User: The target is the DUF2384 domain-containing protein from Enterobacterales.

Target sequence: MKTYSLPLKTETPSSLWVAANLPDASGPELRGLMSLGLQVDVIDNIRDIIGFKKEEFLSTLGLSARSIARRKDRLSPIESESITRYVTAFDLALSMFNNDYHKTIHWMDTPARVLGGETPNQAMKTETGARDVMSLIEGIKHGVVM

Starting minibinder: MSEEEKRIVRAAFKILRERTGKDAEIANAKAELAQGVRNGLGNPELRERALEALEAIRERAEELTPEQAATLEALVKILQ

The predicted pose of the binder on its target:
């Protein structure tokens, strides 16, 4: 149950990036943090928010569960890039649905013929697929630019 | 595509953005429509899918003015 008027105010995050505690950084600073590696706990932060089981989420990201289980504090740069890529696409989709997490989660799991019958989540496993998903979202949001 | 057809496409998508809901089915139908407009030259299957998608979107549109309805009909003719 949501509470919007109460003595104690609870903030509702608007983006997955912020809600999952990904770095508040951009450009060279973000690139440096990605080279260092994101903290491993961002995986659970994200999946708790969007309702993913761990194995399913790692498969969606194209990440090895064994490798992740062995991480002490930080992910590799490649693993970190897969996560930020996913969160970026999710936040783009979230904006398409007026910040409605439920609709966004549902759409990410809905097969699309324009994605060759894959869901957006399935397509997100590769960089090529992620580019396709982000282009698809931009087209839906802004219409066809001729 | 002619400049007039491009204007019609832009106007139609604006109408759809403003007059239809935001759910996965509508989003995917808009994607089908966009694909048919962008890549439908020489591809009757993509144009047919786009026509089906446009009809599904129109069935769910909030009340349209006569001008808006005419703009969507013009898009139907472009896709045929």
């Amino acid at each position: 149950m949501k509470t919007y008027s109460l003595p104690l105010k609870t903030e509702t995050p608007s983006s997955l990036w912020v809600a999952a505690n990904l770095p508040d950084a951009s450009g060279p600073e973000l690139r440096g943090l990605m080279s260092l590696g994101l903290q491993v706990d961002v995986i659970d932060n994200i999946r708790d928010i969007i309702g993913f089981k761990k194995e399913e989420f790692l498969s969606t990201l194209g990440l090895s569960a064994r490798s992740i289980a062995r991480r002490k504090d930080r992910l590799s740069p490649i693993e970190s890039e897969s996560i930020t890529r996913y969160v970026t696409a999710f936040d783009l989709a979230l904006s398409m649905f007026n910040n409605d997490y439920h609709k966004t989660i549902h759409w990410m799991d809905t097969p699309a013929r324009v994605l060759g019958g894959e869901t957006p989540n399935q397509a997100m496993k590769t960089e090529t697929g992620a580019r396709d998903v982000m282009s698809l979202i931009e087209g839906i949001k802004h219409g066809v630019v001729m | 595509m002619s400049e007039e057809e491009k204007r019609i496409v832009r106007a139609a998508f604006k109408i759809l953005r403003e007059r239809t809901g935001k759910d996965a089915e509508i989003a995917n139908a808009k994607a089908e429509l966009a694909q048919g407009v962008r890549n439908g030259l020489g591809n009757p299957e993509l144009r047919e899918r786009a026509l089906e998608a446009l009809e599904a979107i129109r069935e769910r549109a909030e009340e349209l003015t006569p001008e808006q309805a005419a703009t969507l009909e013009a898009l139907v003719k472009i896709l045929q």

All structures and binding outcomes here come from computation, not measurement.

What is the predicted verdict on the binder mutations T20→D and G21→L: tighter, looser or the same?

Advisor: Tighter, so this design becomes the current lead. Neither loop residue had a steady contact before. Now L21 rests against the target's M96, F97 and I140, while D20 grazes its N98. Covering that hydrophobic patch plausibly helps, though the mutations come together and other contacts shift too, including a new hydrogen bond from binder R17 to the backbone of target H142.

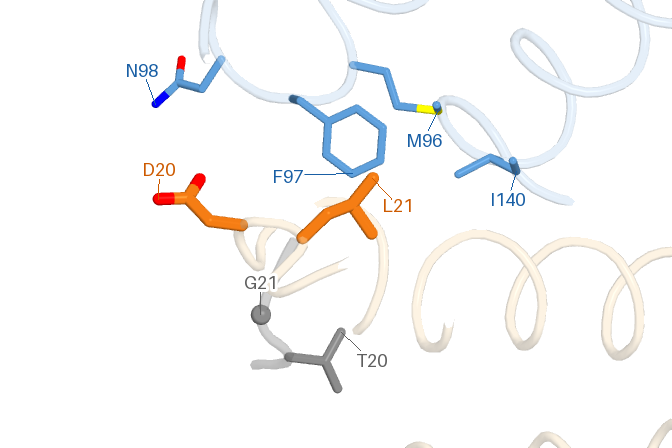
G21→L and T20→D beside target M96, F97, N98 and I140, with old side chains gray, new ones orange and target residues blue. Each close-up shows one of several predicted models, with close polar atoms joined by dashes; the description keeps to bonds found in a majority of the models.

User: R38→K with E52→D would impair predicted recognition of the target. True?

Advisor: True, so both are dropped. In helix 2, R38 brushed target G143 and V144, whereas K38 brushes only V144. In helix 3, E52 loses its salt bridge to target R113, perhaps because aspartate is too short. Either change could be responsible.

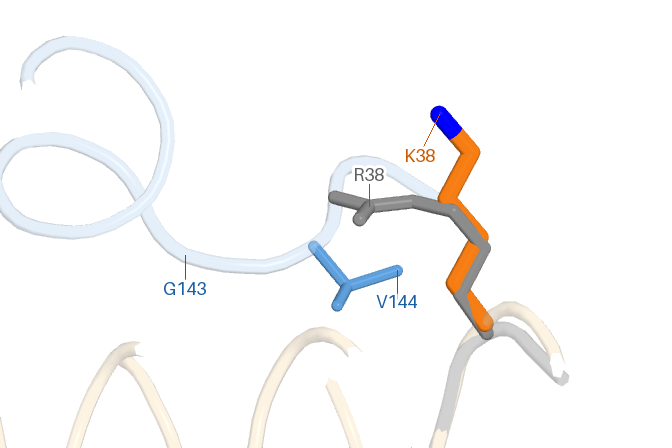
R38→K near target G143 and V144.

User: If E32→Q and A34→M were the only differences from the current lead, would modelled binding stay the same?

Advisor: No, it would fall sharply, with no reliable pose. Both sit in helix 2, where E32 formed a salt bridge with target R113 and A34 lay just against V144. Glutamine lacks the charge and methionine may crowd the surface, but their effects cannot be separated.

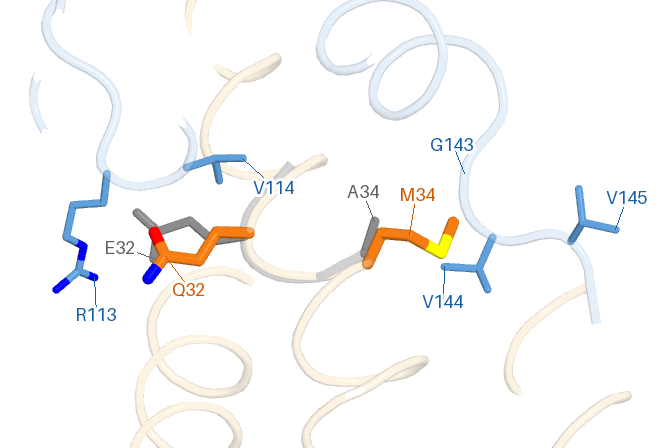
E32→Q and A34→M, laid onto the lead's pose, with target R113, V114, G143, V144 and V145.

User: Is predicted binding diminished in the K22→E variant?

Advisor: No, it is enhanced, and E22 joins D20 and L21 in the current lead. This loop residue keeps the same backbone hydrogen bond to target K103, so the contacts do not explain the gain. A negative charge may simply be more welcome beside that lysine.

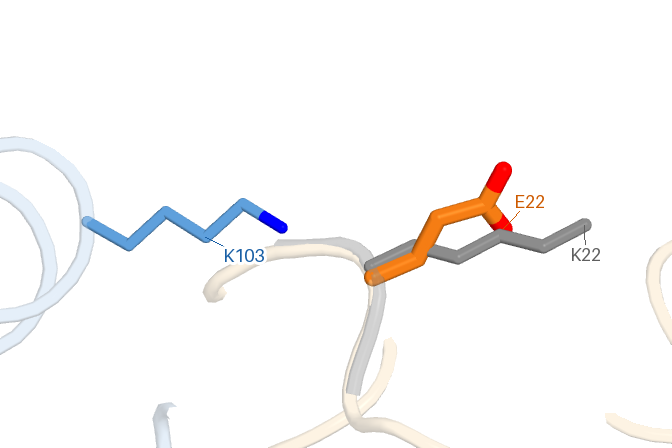
K22→E beside target K103.

User: With R17→H, is the binder expected to become less sticky toward the target?

Advisor: Yes, far less, and its placement becomes uncertain. From helix 1, R17 lay against target H142 and hydrogen-bonded to its backbone. The shorter, mostly neutral histidine probably cannot do the same.

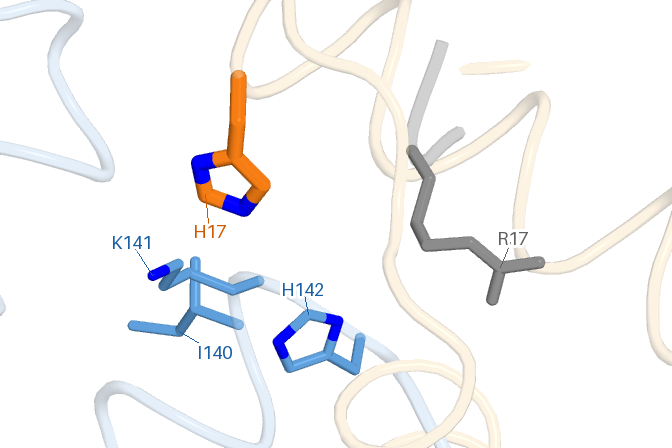
R17→H, laid onto the lead's pose, with target I140, K141 and H142.

User: What is the computed verdict on M1→E with E32→Q?

Advisor: Much looser, with no dependable pose. The binder's N-terminal M1 touched target M146, a poor partner for a charged side chain, and E32 again gives up the charge that paired with target R113. Two heavy losses now share E32→Q, which casts suspicion on it without isolating it.

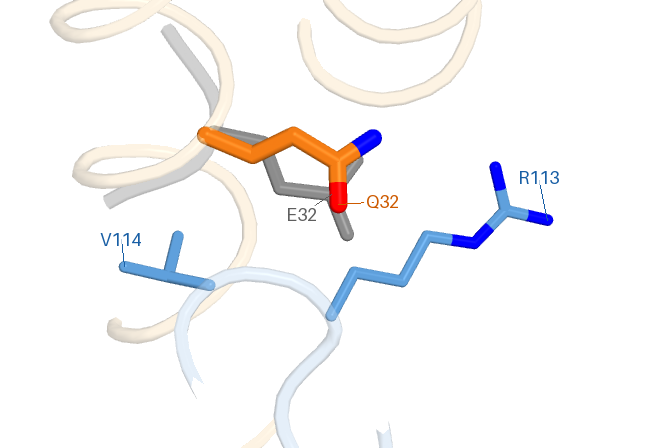
E32→Q near target R113 and V114.

User: A27→S would impair recognition in the model. True?

Advisor: True, and severely: no convincing pose emerges. A27, in helix 2, nestled against target F97 and I140. Serine adds only a hydroxyl, but burying a polar group against hydrophobic residues is likely costly.

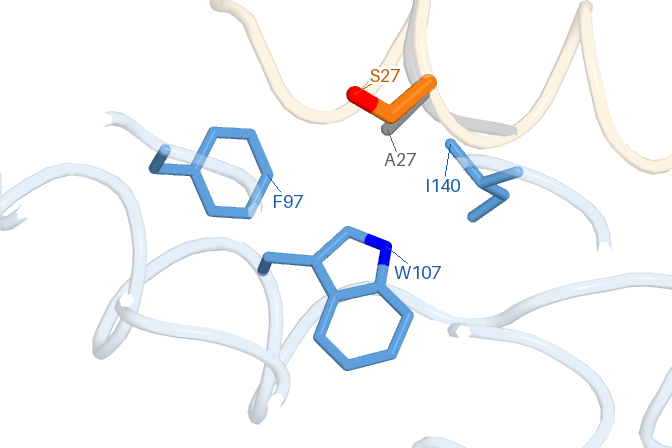
A27→S among target F97, W107 and I140.

User: With only L21→A and E52→K changed, would predicted binding hold steady?

Advisor: No, it would decrease. A21 keeps target F97 but no longer reaches M96 or I140, and K52 loses glutamate's light touch on target R113. Hydrogen bonds from binder D20 to target N98 and from binder K30 to the backbone of target I140 also go. Lost hydrophobic cover and a positive charge near R113 could both matter.

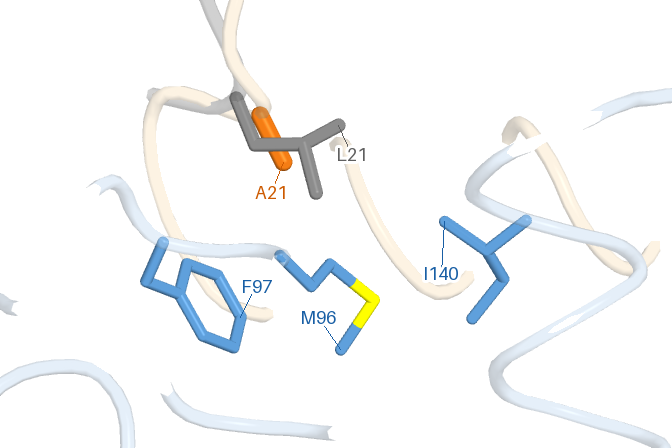
L21→A beside target M96, F97 and I140.

User: Does A34→E diminish modelled binding?

Advisor: Yes, greatly. A34 only skimmed target G139 and V144, while E34 presses on G143 and V144. Closer contact is no help here, probably because it puts a bulky, charged group in a tight, nonpolar spot.

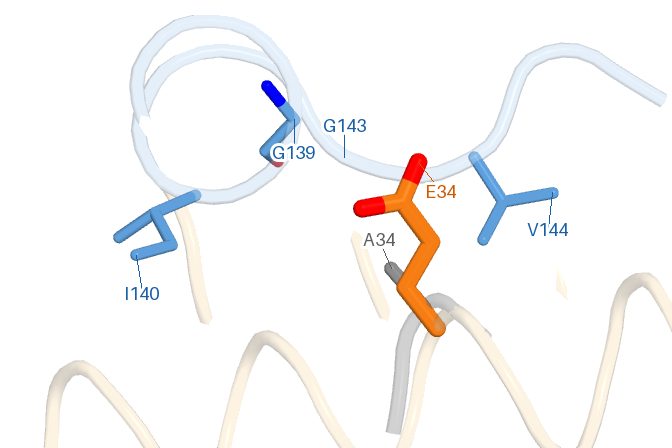
A34→E with target G139, I140, G143 and V144.

User: Do A31→V and E52→H make the binder less sticky in the predictions?

Advisor: Yes, much less, leaving its position in doubt. A31, in helix 2, fitted against target V114 and I140, where branched valine may be too large. E52 only grazed target R113, but its replacement could contribute as well.

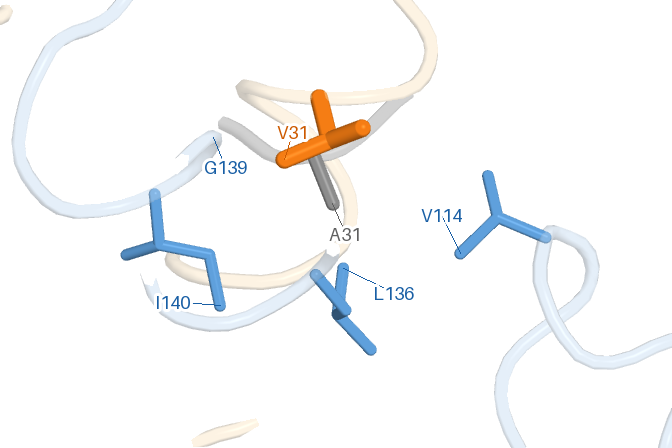
A31→V among target V114, L136, G139 and I140.

User: Is N28→M with E32→P predicted to be tighter, looser or the same?

Advisor: Far looser, without a trustworthy pose. Methionine cannot reproduce the hydrogen bond from N28 to target W107. Proline removes the salt bridge to target R113 and may distort helix 2, which carries both residues. Any of these could account for the loss.

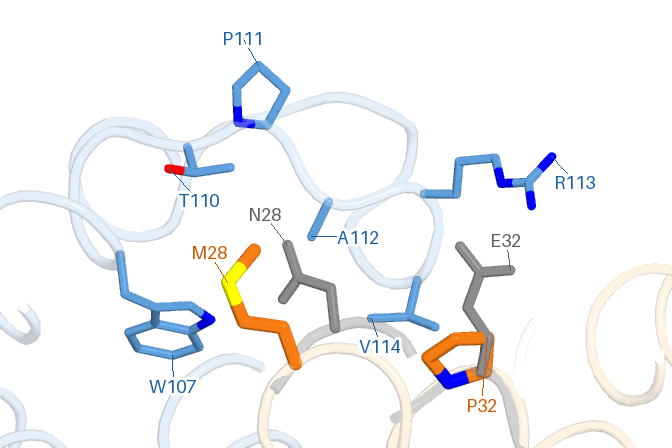
N28→M and E32→P, laid onto the lead's pose, with target W107, T110, P111, A112, R113 and V114.

User: M1→W would impair predicted recognition. True?

Advisor: True. Tryptophan still contacts target M146, and binder V37 and R38 gain contacts with M146 and V144, but binder R17 no longer lies against target H142. The large ring may nudge the binder into a poorer fit.

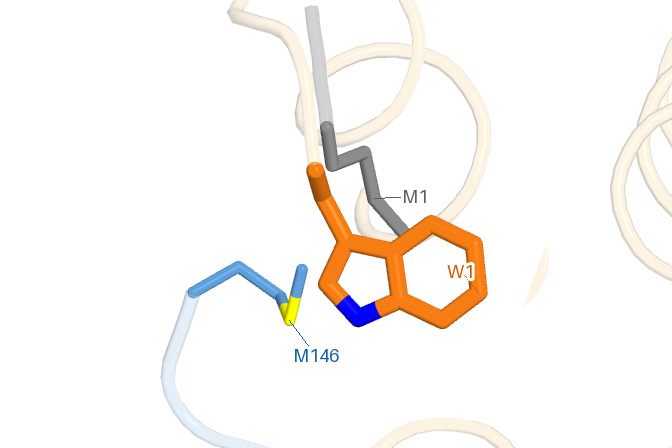
M1→W beside target M146.

User: If M1→T and K30→R were the only differences, would computed binding remain the same?

Advisor: Yes, about the same, so the current lead stays. T1 loses steady contact with target M146. In helix 2, R30 does what lysine did, lying against target I140 and hydrogen-bonding to its backbone. Unless the effects cancel, M1's contact is dispensable and either long, basic residue suits position 30.

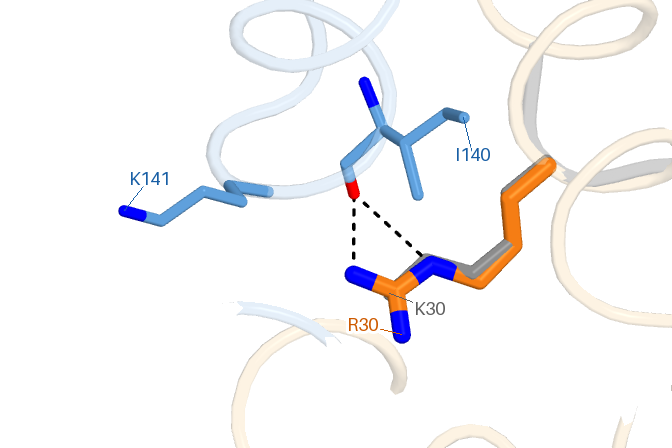
K30→R beside target I140 and K141.

User: Is predicted binding diminished by L21→F with A27→I?

Advisor: Yes, greatly. I27 adds target M96 and W107 to alanine's partners, F97 and I140. F21, however, loses leucine's hold on the hydrophobic patch and only skims target F97 and K103. Backbone hydrogen bonds to target K103 and I140 disappear too. The two larger side chains may compete for the same space.

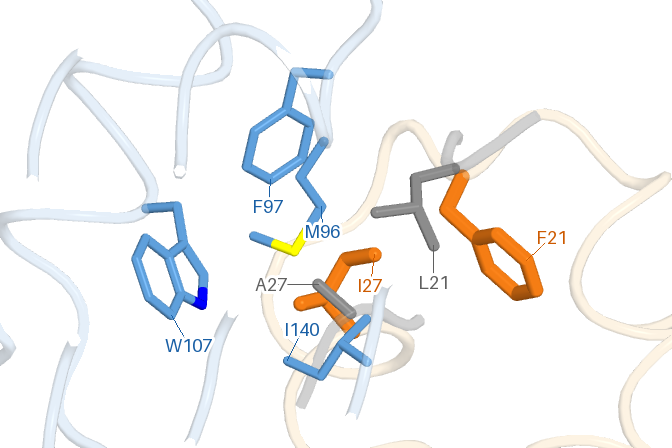
A27→I and L21→F with target M96, F97, W107 and I140.

User: With K6→L and E52→L, is the binder expected to be less sticky?

Advisor: Yes, far less. K6, in helix 1, lay against target M146, but L6 does not, and binder M1, V9 and R10 lose that residue too. L52 also drops the faint contact with target R113. Helix 1 seems to disengage from the target's C-terminus, though which mutation drives this is unclear.

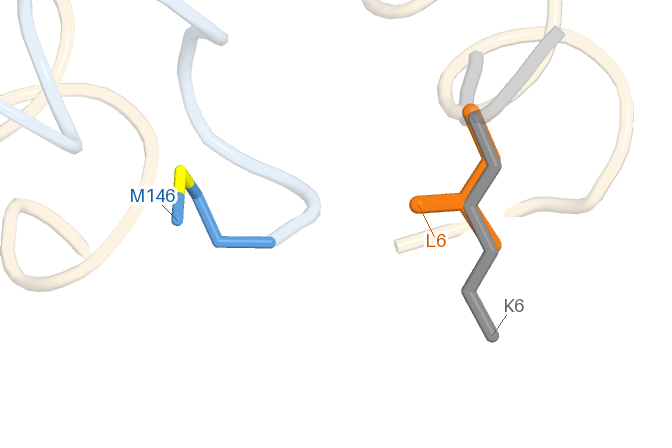
K6→L near target M146.

User: What is the modelled verdict on K6→A alone?

Advisor: About the same, and the current lead keeps K6. Alanine still touches target M146, suggesting that lysine's charge and length are not needed here.

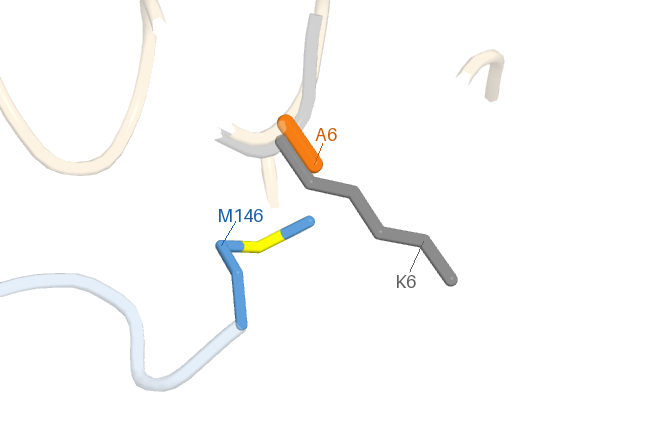
K6→A near target M146.

User: A27→L would impair computed recognition. True?

Advisor: True, and by a wide margin. L27 adds target M96 to its contacts with F97 and I140, and binder E22 gains a salt bridge to target K103. Yet binder R17 loses target H142, and binder D20 loses its hydrogen bond to target N98. Leucine probably wedges the surfaces out of register. Taken with serine, this suggests the site needs something both small and nonpolar.

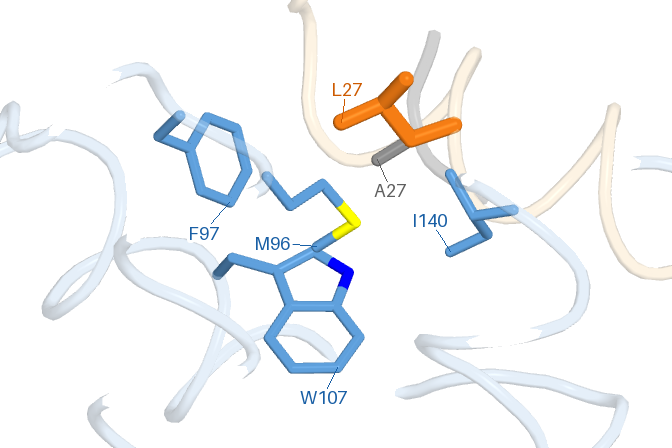
A27→L among target M96, F97, W107 and I140.

User: With just R10→I and A31→P, would predicted binding be unchanged?

Advisor: No, it would drop steeply, and no pose is well supported. R10, in helix 1, lay against target M146 and hydrogen-bonded to its backbone, a bond isoleucine's side chain cannot make. Proline may kink helix 2 where A31 met target V114 and I140. The blame cannot be divided.

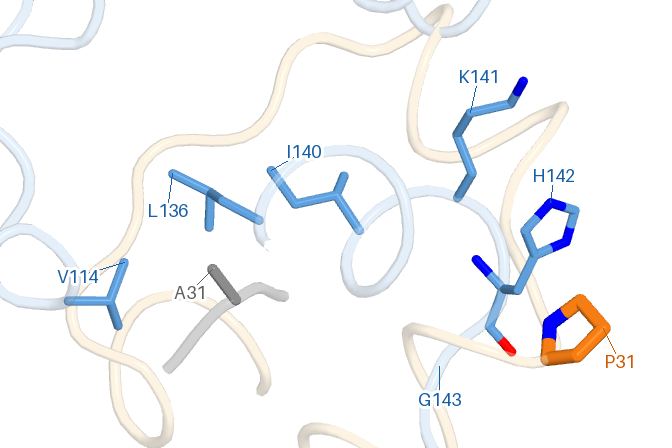
A31→P, laid onto the lead's pose, with target V114, L136, I140, K141, H142 and G143.

User: Does L21→G diminish binding in the model?

Advisor: Yes. Glycine makes a backbone hydrogen bond to target K103 but gives up leucine's contacts with M96, F97 and I140. Binder D20 and K30 also lose their hydrogen bonds to target N98 and I140. Since this mutation comes alone, it shows that leucine contributes, probably by covering the patch and steadying the loop.

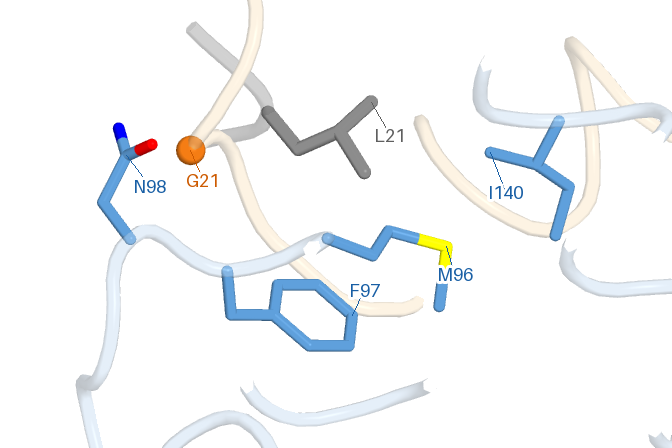
L21→G near target M96, F97, N98 and I140.

User: Which design comes out best, and what does this target want from a binder?

Advisor: The best carries T20→D, G21→L and K22→E. It is predicted to bind far better than the start, with a confidently modelled interface.

Final sequence: MSEEEKRIVRAAFKILRERDLEDAEIANAKAELAQGVRNGLGNPELRERALEALEAIRERAEELTPEQAATLEALVKILQ

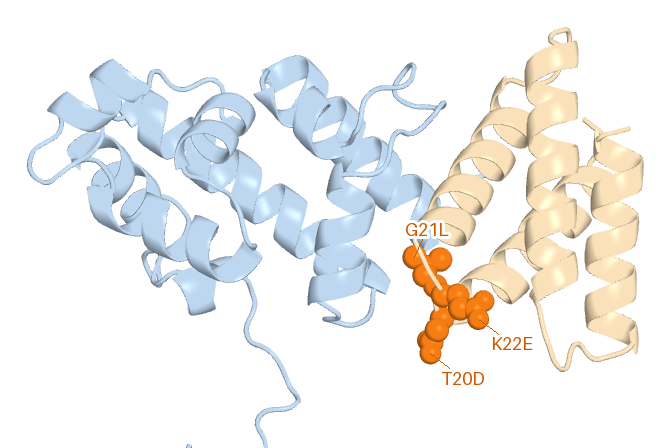
The whole final complex, with the target pale blue, the binder pale orange and side chains that differ from the start as orange spheres.

The predictions favor leucine at binder position 21, covering target M96, F97 and I140, and glutamate at 22, near target K103. D20 hydrogen-bonds to target N98, though its own benefit is never isolated.

Along helix 2 they favor small, nonpolar side chains: alanine at 27 against target F97 and I140, at 34 near V144 and, less certainly, at 31 against V114 and I140. They also favor keeping R17 for the backbone of target H142. Evidence from paired mutations supports retaining binder R10 for target M146, N28 for W107, and E32 and E52 near R113. There is some freedom elsewhere, with alanine tolerated at 6, and threonine at 1 together with arginine at 30.

The predictions disfavor bulk or polarity at 27, glutamate at 34, tryptophan at 1 and shrinking L21, and both designs with proline in helix 2 fare poorly. Extra contact from a larger side chain is best avoided when it costs the surrounding hydrogen bonds.